Editing an antibody Fv against corrinoid adenosyltransferase

The target was a corrinoid adenosyltransferase from Bacilli: MKVYTKGGDKGKTSLIGGKRVNKGNKRVEAYGTTDEINSQVGLSICEVKELRNSQELVAELTEVQNYLFDCGTDLANVSDEMPFMITSEHIKWLEDRIDGHTEKLPKIERFILPGGNKASCQLHIARTITRRAERAVASLIEEEEIPTDAFKFLNRLSDYFFVVARLANVLGEEEEHFYERSKIVFH

The starting Fv, numbered sequentially along each chain, was: VH: EVQLVESGPALVKPTQTLTLTCSFSGFSDPDEVLGVSWIRQPPGKALEWLALISSGDDSDYITYSSSLKTRLTISKDTSKSQVVLTMTNMDPVDTATYYCARDELFEARQDMYLDLWGRGTLVTVSS VL: QPVLTQPPSASGTPGQRVTISCSGSSSNFDDLDISWYQQVPGTAPKLLIYGNYNQASGVPDRFSGSKSATSASLAISGLQSEDEADYYCAAFPFGSSNPHVFGGGTKLTVL

In silico complex, binder last:
Amino acid sequence: MKVYTKGGDKGKTSLIGGKRVNKGNKRVEAYGTTDEINSQVGLSICEVKELRNSQELVAELTEVQNYLFDCGTDLANVSDEMPFMITSEHIKWLEDRIDGHTEKLPKIERFILPGGNKASCQLHIARTITRRAERAVASLIEEEEIPTDAFKFLNRLSDYFFVVARLANVLGEEEEHFYERSKIVFH
Amino acid sequence: EVQLVESGPALVKPTQTLTLTCSFSGFSDPDEVLGVSWIRQPPGKALEWLALISSGDDSDYITYSSSLKTRLTISKDTSKSQVVLTMTNMDPVDTATYYCARDELFEARQDMYLDLWGRGTLVTVSS
Amino acid sequence: QPVLTQPPSASGTPGQRVTISCSGSSSNFDDLDISWYQQVPGTAPKLLIYGNYNQASGVPDRFSGSKSATSASLAISGLQSEDEADYYCAAFPFGSSNPHVFGGGTKLTVL
């Protein structure tokens, strides 16, 4: 296995399916951003594993890392000759986890600020990087065929990171930070 | 079935106070309606948001369109499944269809949107 | 508070893909989530899209949303005559004096 190739040195990179595109291409940006999310999740796990009763969340985030790798593979696939790895079942899995965690969380009564313990902060960073990846993929909808389930997965994944960032504060017995300037209440 | 229904006068005279009621029906629990907004639409023109009321455990949050806030009052009676809007000093330019709509929360995005609309009621202010 | 700008009209033929744009006046548009409403003439608005991309219950898959840092779009694929309507983008600008903001609307004509 090579650590590097010289093909990218000319400002072009290979995508799955044999096409070469400029590194500034929005598809290449979306793929590279999934790698960035995955690295951030890895850092988040380092913090989450120090929390009480965190074993299931660590295993869950590890599975998310596997799915992010598959998601990046799908985003790089321009040929449509290979089946996509991310399917509606992966999106349903995220939705089931979101719902399950939400049942354990206090109801949101006011808007919250990202914050709390380090694990929560790291998961909020993963959330914002995921929103950037979403926007990169969404900008392609008008001009290219995109892997629809990979896009929906990223959309749902940012929601998932919001929920588990709140969960990390609960596991660490840390209070949430409310946006005090908004007086809108939900309950 | 679940719905919101606006009621009120079809015709008002200039300077009169308009009172509109939004009634919820088909809900098993009136507290399912987190928030209600009023929106108006002059004939042939765009939608304009007027007011929002939402309820928490201990209090209501109320906000009004900044341009109309001195003329608007909104209240909620959960026991009657109703929200009431009053608008003072009506003028012919206030002729519009008035809608109530349910405010829904997208928790993970901390965003609100209007997922259920009443059919609207046309209010004409005579000239 | 942000101003949402839409083209006043758009048109297409049955089966075509049509897009309707929505752009924001403020630098904070990137952080806004956009919703889309359909209003068939003579009827109340109906939610199509919330959170930039999510279809409301009962909305056909041929309606989709997209969002960039400076604009949002509603796309309608497989255009049908029943899609002839006014379309509004909207936002909930966090901390703004007016919590609900609507675009000016786009009249879609199916030719």

Every effect reported here was computed from a predicted structure, and nothing was measured.

1. VH S54V with VL D30E and VL D31E raised a flag: a predicted loss of affinity against the starting design, which remained the template. VH S54 had hydrogen-bonded to the target V185 backbone, which a valine side chain cannot do. VL D30 had formed a salt bridge with target R135, and VL D31 had grazed target R131. The mutant could not be placed reliably, leaving the cause open.

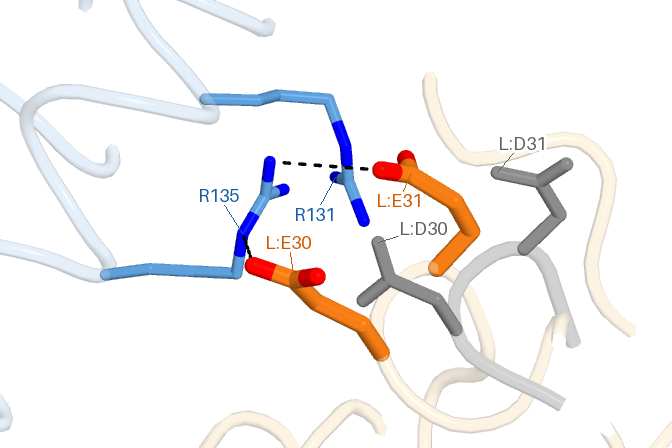
VL D30E and D31E near target R131 and R135, with old side chains gray, new ones orange and target residues blue. Only one of the repeated predictions is pictured each time, with dashes for its possible hydrogen bonds; only those that persist from model to model count as bonds in the text.

2. Judged against the template, VH S55G with VH S59T conferred diminished predicted binding. VH S55 had only brushed target V185, F186 and H187, and VH S59 had made no lasting contact. Glycine may have loosened CDR-H2, but no trustworthy pose emerged to show it.

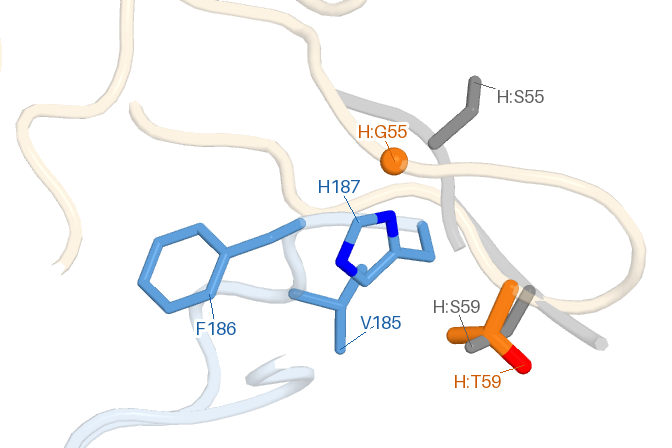
VH S55G and S59T, laid onto the template's pose, near target V185, F186 and H187.

3. The takeaway for VH D111T, VL N54D and VL S96P was that predicted binding improved. VL N54 had skimmed target N155 and R156; aspartate hydrogen-bonded to the first and paired with the second, plausibly outweighing its proximity to target D159. VL P96 gained packing on target Y179, while VH 111 stayed out of contact. The pose also shifted, costing VH R109 its salt bridge to target E134. All three edits entered the template.

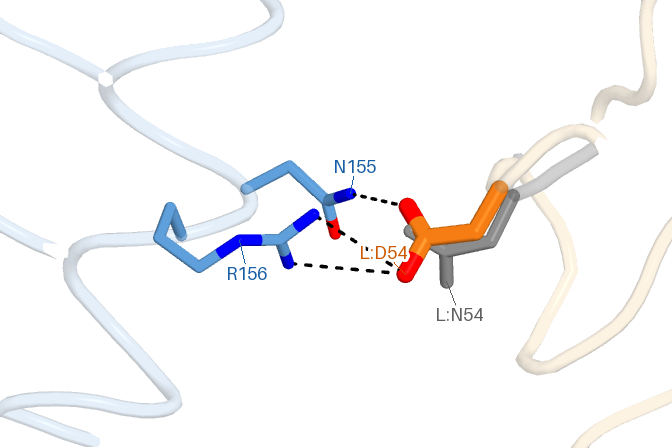
VL N54D beside target N155 and R156.

4. The VH L34I, VH E107Y mutant was expected to bind far less strongly. VH 34 made no steady contact either way, and VH Y107 lay against target I108 as the glutamate had. The pose moved and VL F94 left target I108, but the contacts hardly explained so large a drop.

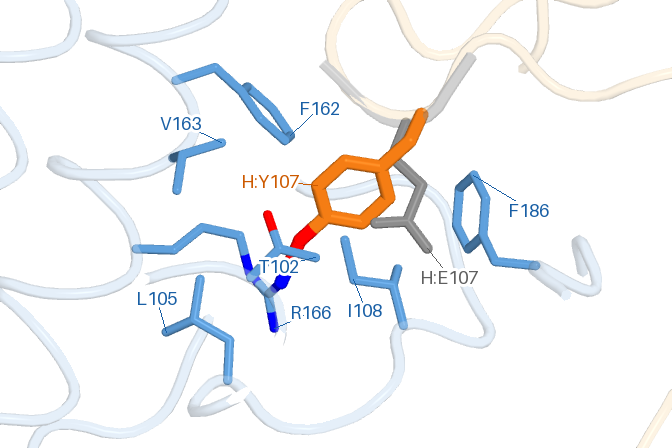
VH E107Y amid target residues including I108, F162 and R166.

5. Carrying VH Q110L and VL F94A, the binder was severely impaired in predicted binding. In CDR-H3, VH Q110 had packed against target F111, I112 and F162 and hydrogen-bonded to the I112 backbone. VL F94 had covered target I108 through F111. No dependable pose resulted, but leucine lacks the amide and alanine the ring, so either loss could have mattered.

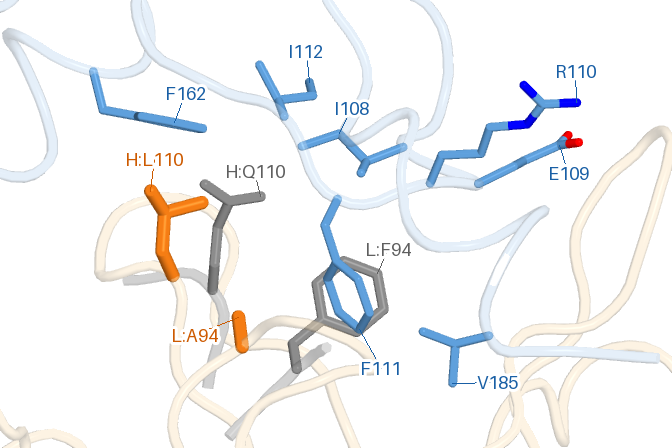
VH Q110L and VL F94A by target I108 through I112 and F162.

6. For VH L34M with VH Y61G, the prediction signalled essentially no change in affinity, and the template stood. VH 34 again made no steady contact. Glycine gave up the glancing touch of VH Y61 on target K183 and I184, suggesting that this ring contributed little.

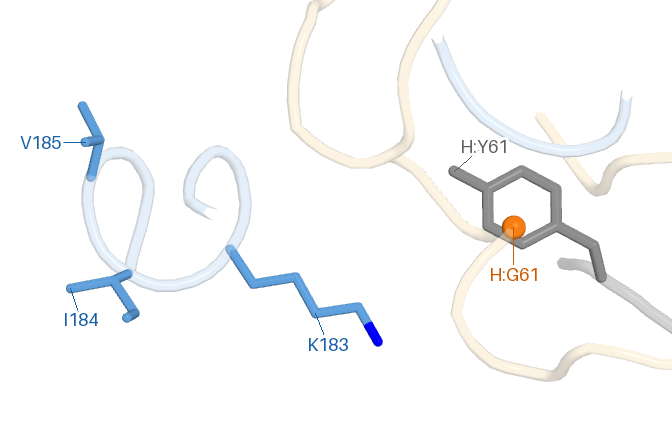
VH Y61G near target K183, I184 and V185.

7. Against the template, VL D33E with VL F94L gave improved computed binding. The longer acid kept the salt bridge to target R131. Leucine traded the phenylalanine's contacts with target I108 through R110 for Y179, while retaining F111. As the pose shifted, VL F92 settled onto target F111 and I184, so the gain may have come from a better fit of CDR-L3 on this hydrophobic patch. Both edits were carried forward.

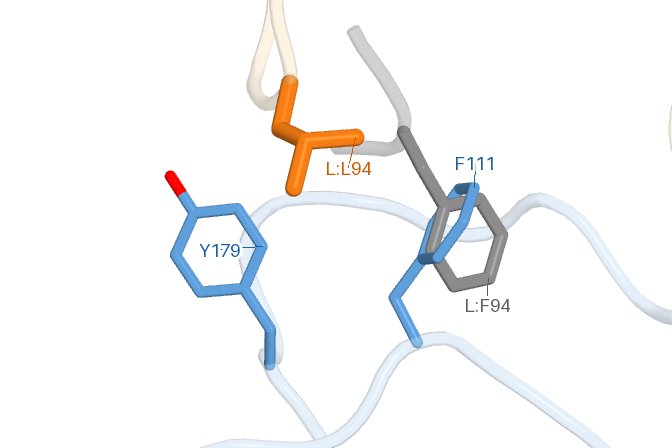
VL F94L by target F111 and Y179, with the old binder laid onto the new pose.

8. With VH G56V, VH S59N and VH F106Y, predicted binding held roughly steady. VH V56 packed against target F186 and H187, where glycine had offered little, and VH Y106 added a hydrogen bond to its packing on target D159. VH 59 lost a faint contact with target V185, and VH Y61 left target K183. The new contacts brought no net benefit, and the template was kept.

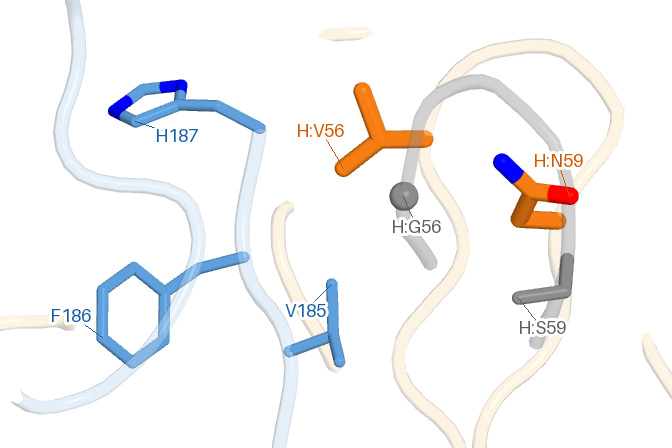
VH G56V and S59N near target V185, F186 and H187.

9. The mutant combining VH G35V, VH G56V and VH A108Y was modelled to bind more strongly. VH A108 had touched target D159 and F162; tyrosine also reached I98 and V163 and hydrogen-bonded to T102, apparently filling a largely hydrophobic space between helices. VH V56 packed on target V185 and H187, and VH 35 made no steady contact. Since VH G56V had appeared in a neutral mutant, the tyrosine was the likeliest contributor, though it was not tested alone. All three joined the template.

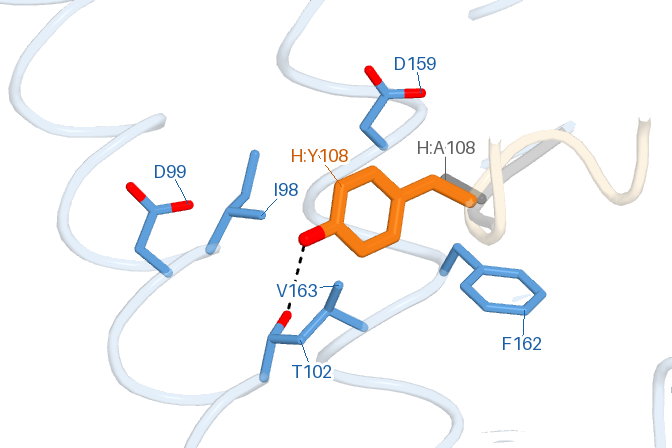
VH A108Y among target I98, T102, D159, F162 and V163.

10. Bearing VH V56N, VH Q110L and VL N52S, the binder was predicted to be greatly weakened. VH L110 kept target F111 but lost F162 and the hydrogen bond to the I112 backbone. VH N56 surrendered the valine's packing, merely brushing target H187, and VL S52 lost a marginal contact with target R131. This second steep fall involving VH Q110L suggested that the glutamine's amide mattered.

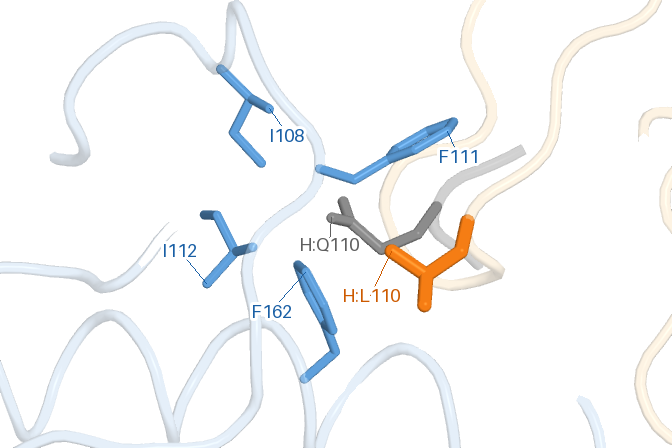
VH Q110L near target I108, F111, I112 and F162.

11. VH Y61K, VH L105R and VH Y108Q together flagged a predicted affinity loss. VH Q108 retained target D159, F162 and V163 but no longer reached I98 or T102. VH R105 kept target F186 and exchanged F111 for H187, while VH K61 lost the tyrosine's contact with target V185. Polar side chains seemed poor substitutes on these mostly nonpolar surfaces.

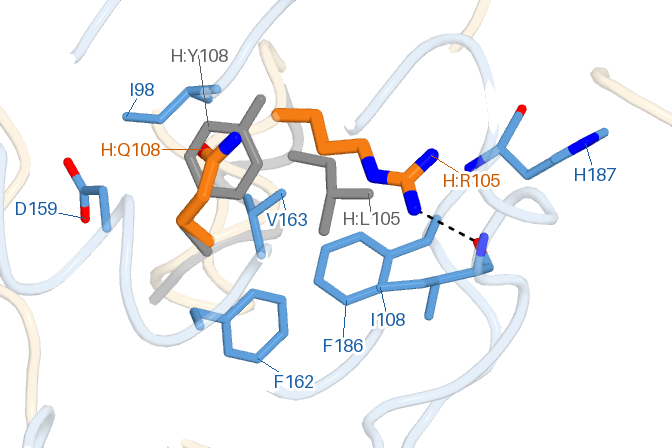
VH Y108Q and L105R with target residues including I98, F162, V163 and F186.

12. Relative to the template, VH L105I with VL D54L conferred sharply diminished predicted binding. VH I105 held target F186 but, like arginine before it, lost F111. VL L54 forfeited both the salt bridge to target R156 and the hydrogen bond to N155. That polar site probably needed its acid, although the two effects could not be separated.

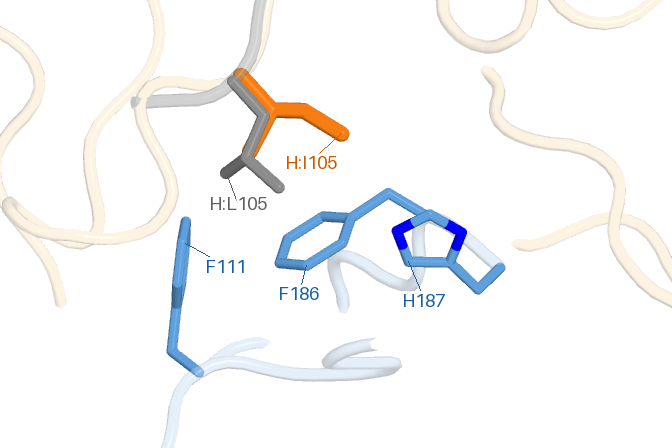
VH L105I by target F111, F186 and H187.

13. The upshot of VL E33K with VL F92Y was that predicted binding deteriorated badly. Lysine put a positive charge beside target R131, turning a salt bridge into a likely repulsion. VL Y92 kept target F111 but lost I184. New hydrogen bonds from the CDR-L3 backbone to target K183 evidently did not compensate.

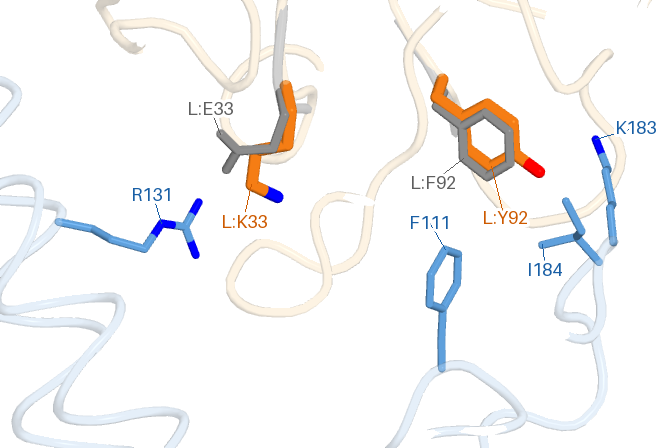
VL F92Y and E33K near target F111, R131, K183 and I184.

14. The mutant with VH V33Y, VL E33D and VL Y53K was expected to bind less strongly. VL Y53 had lain across target E134, A138 and F151; lysine instead touched N155, unfavorably close to R156. VH R109 and VL D54 each lost a hydrogen bond to target N155, suggesting a disturbed polar network. VL D33 still paired with target R131, and VH 33 switched from target H187 to F186.

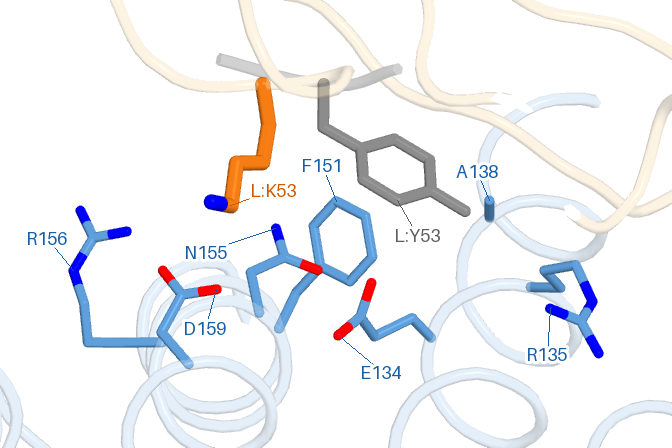
VL Y53K among target residues including E134, A138, F151, N155 and R156.

15. Carrying VH V56W and VH T111E, the binder was impaired in computed binding. Tryptophan contacted target V185 and H187 just as valine had, and VH 111 only grazed target F111 before and after. The contacts did not explain the decline.

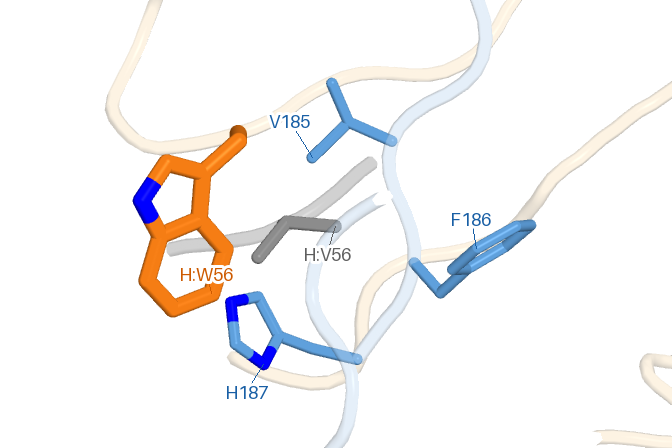
VH V56W beside target V185, F186 and H187.

16. VH V33L, VH Q110D and VL Y53Q drew a flag for a large predicted affinity loss, with no credible pose. The original residues had contacted target H187, the F111, I112 and F162 site, and the E134, A138 and F151 patch, respectively. Aspartate would bring a shorter, charged side chain among hydrophobic residues, and glutamine would remove the VL Y53 ring, but neither explanation was isolated.

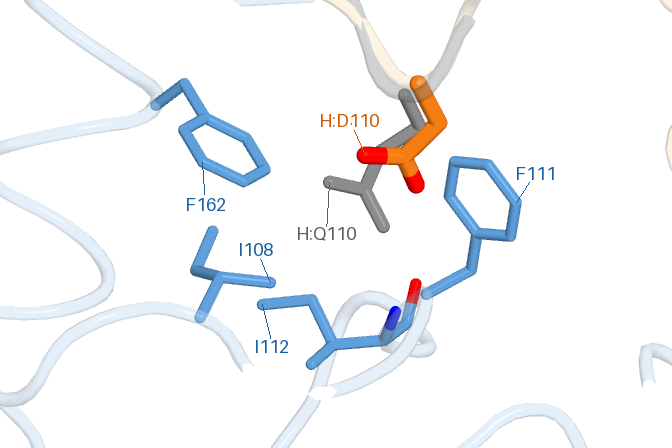
VH Q110D, laid onto the template's pose, near target I108, F111, I112 and F162.

17. Compared with the template, VH S55V, VH L105F and VL S97N conferred no appreciable change in predicted binding and were not adopted. VH F105 kept both target F111 and F186 and added I108. The other two positions made no steady contact. CDR-H2 contacts were reshuffled, with VH V56 leaving target V185 and H187, which may have offset any gain.

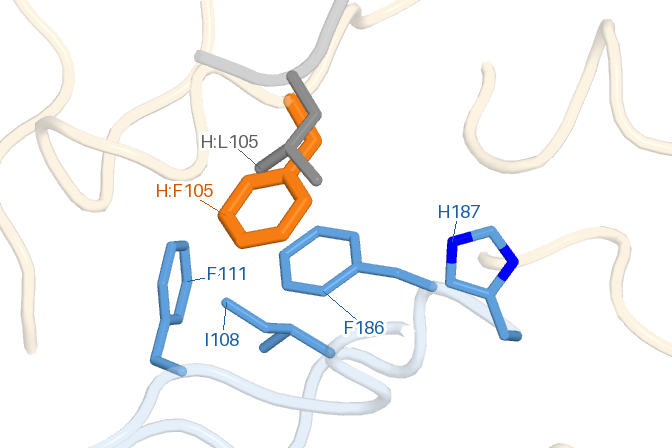
VH L105F with target I108, F111, F186 and H187.

Mutant 9 was the best design, with a confidently modelled interface and far better predicted binding than the start. It carried VH G35V, G56V, A108Y and D111T, and VL D33E, N54D, F94L and S96P: VH: EVQLVESGPALVKPTQTLTLTCSFSGFSDPDEVLVVSWIRQPPGKALEWLALISSVDDSDYITYSSSLKTRLTISKDTSKSQVVLTMTNMDPVDTATYYCARDELFEYRQTMYLDLWGRGTLVTVSS VL: QPVLTQPPSASGTPGQRVTISCSGSSSNFDDLEISWYQQVPGTAPKLLIYGNYDQASGVPDRFSGSKSATSASLAISGLQSEDEADYYCAAFPLGPSNPHVFGGGTKLTVL

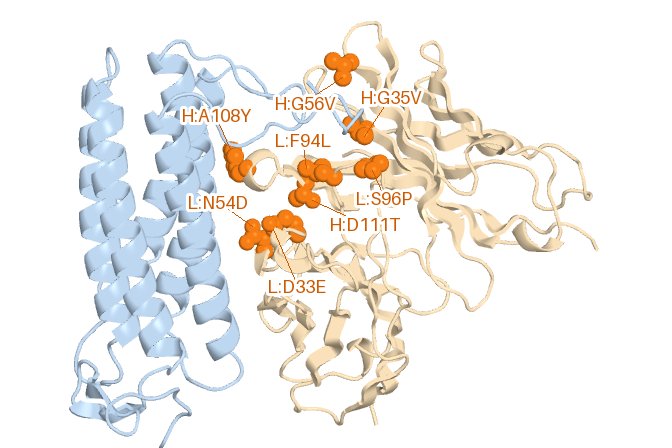
The final complex, with the target pale blue, the binder pale orange and side chains differing from the start as orange spheres.

Although edits always came in groups, the predictions favored a recognizable chemistry. At the center was CDR-H3: tyrosine at VH 108 reaching target I98, T102 and V163, arginine at VH 109 engaging target N155 and D159, and glutamine at VH 110 bonding to the target I112 backbone. Target F111 suited hydrophobic partners, with leucine or phenylalanine at VH 105, phenylalanine at VL 92 and leucine at VL 94.

On the polar side, the predictions favored acids at VL 30, 33 and 54 facing target R135, R131 and R156, respectively, alongside the VL Y53 ring on target A138 and F151. Target V185 and H187 were served by serine at VH 54 and valine at VH 56.

The predictions argued against lysine near the target's arginines, replacing VH Q110, removing the VL 54 acid, and side chains at VH 105 that lost target F111. Extra bulk or an added hydrogen bond was no guarantee of better predicted binding.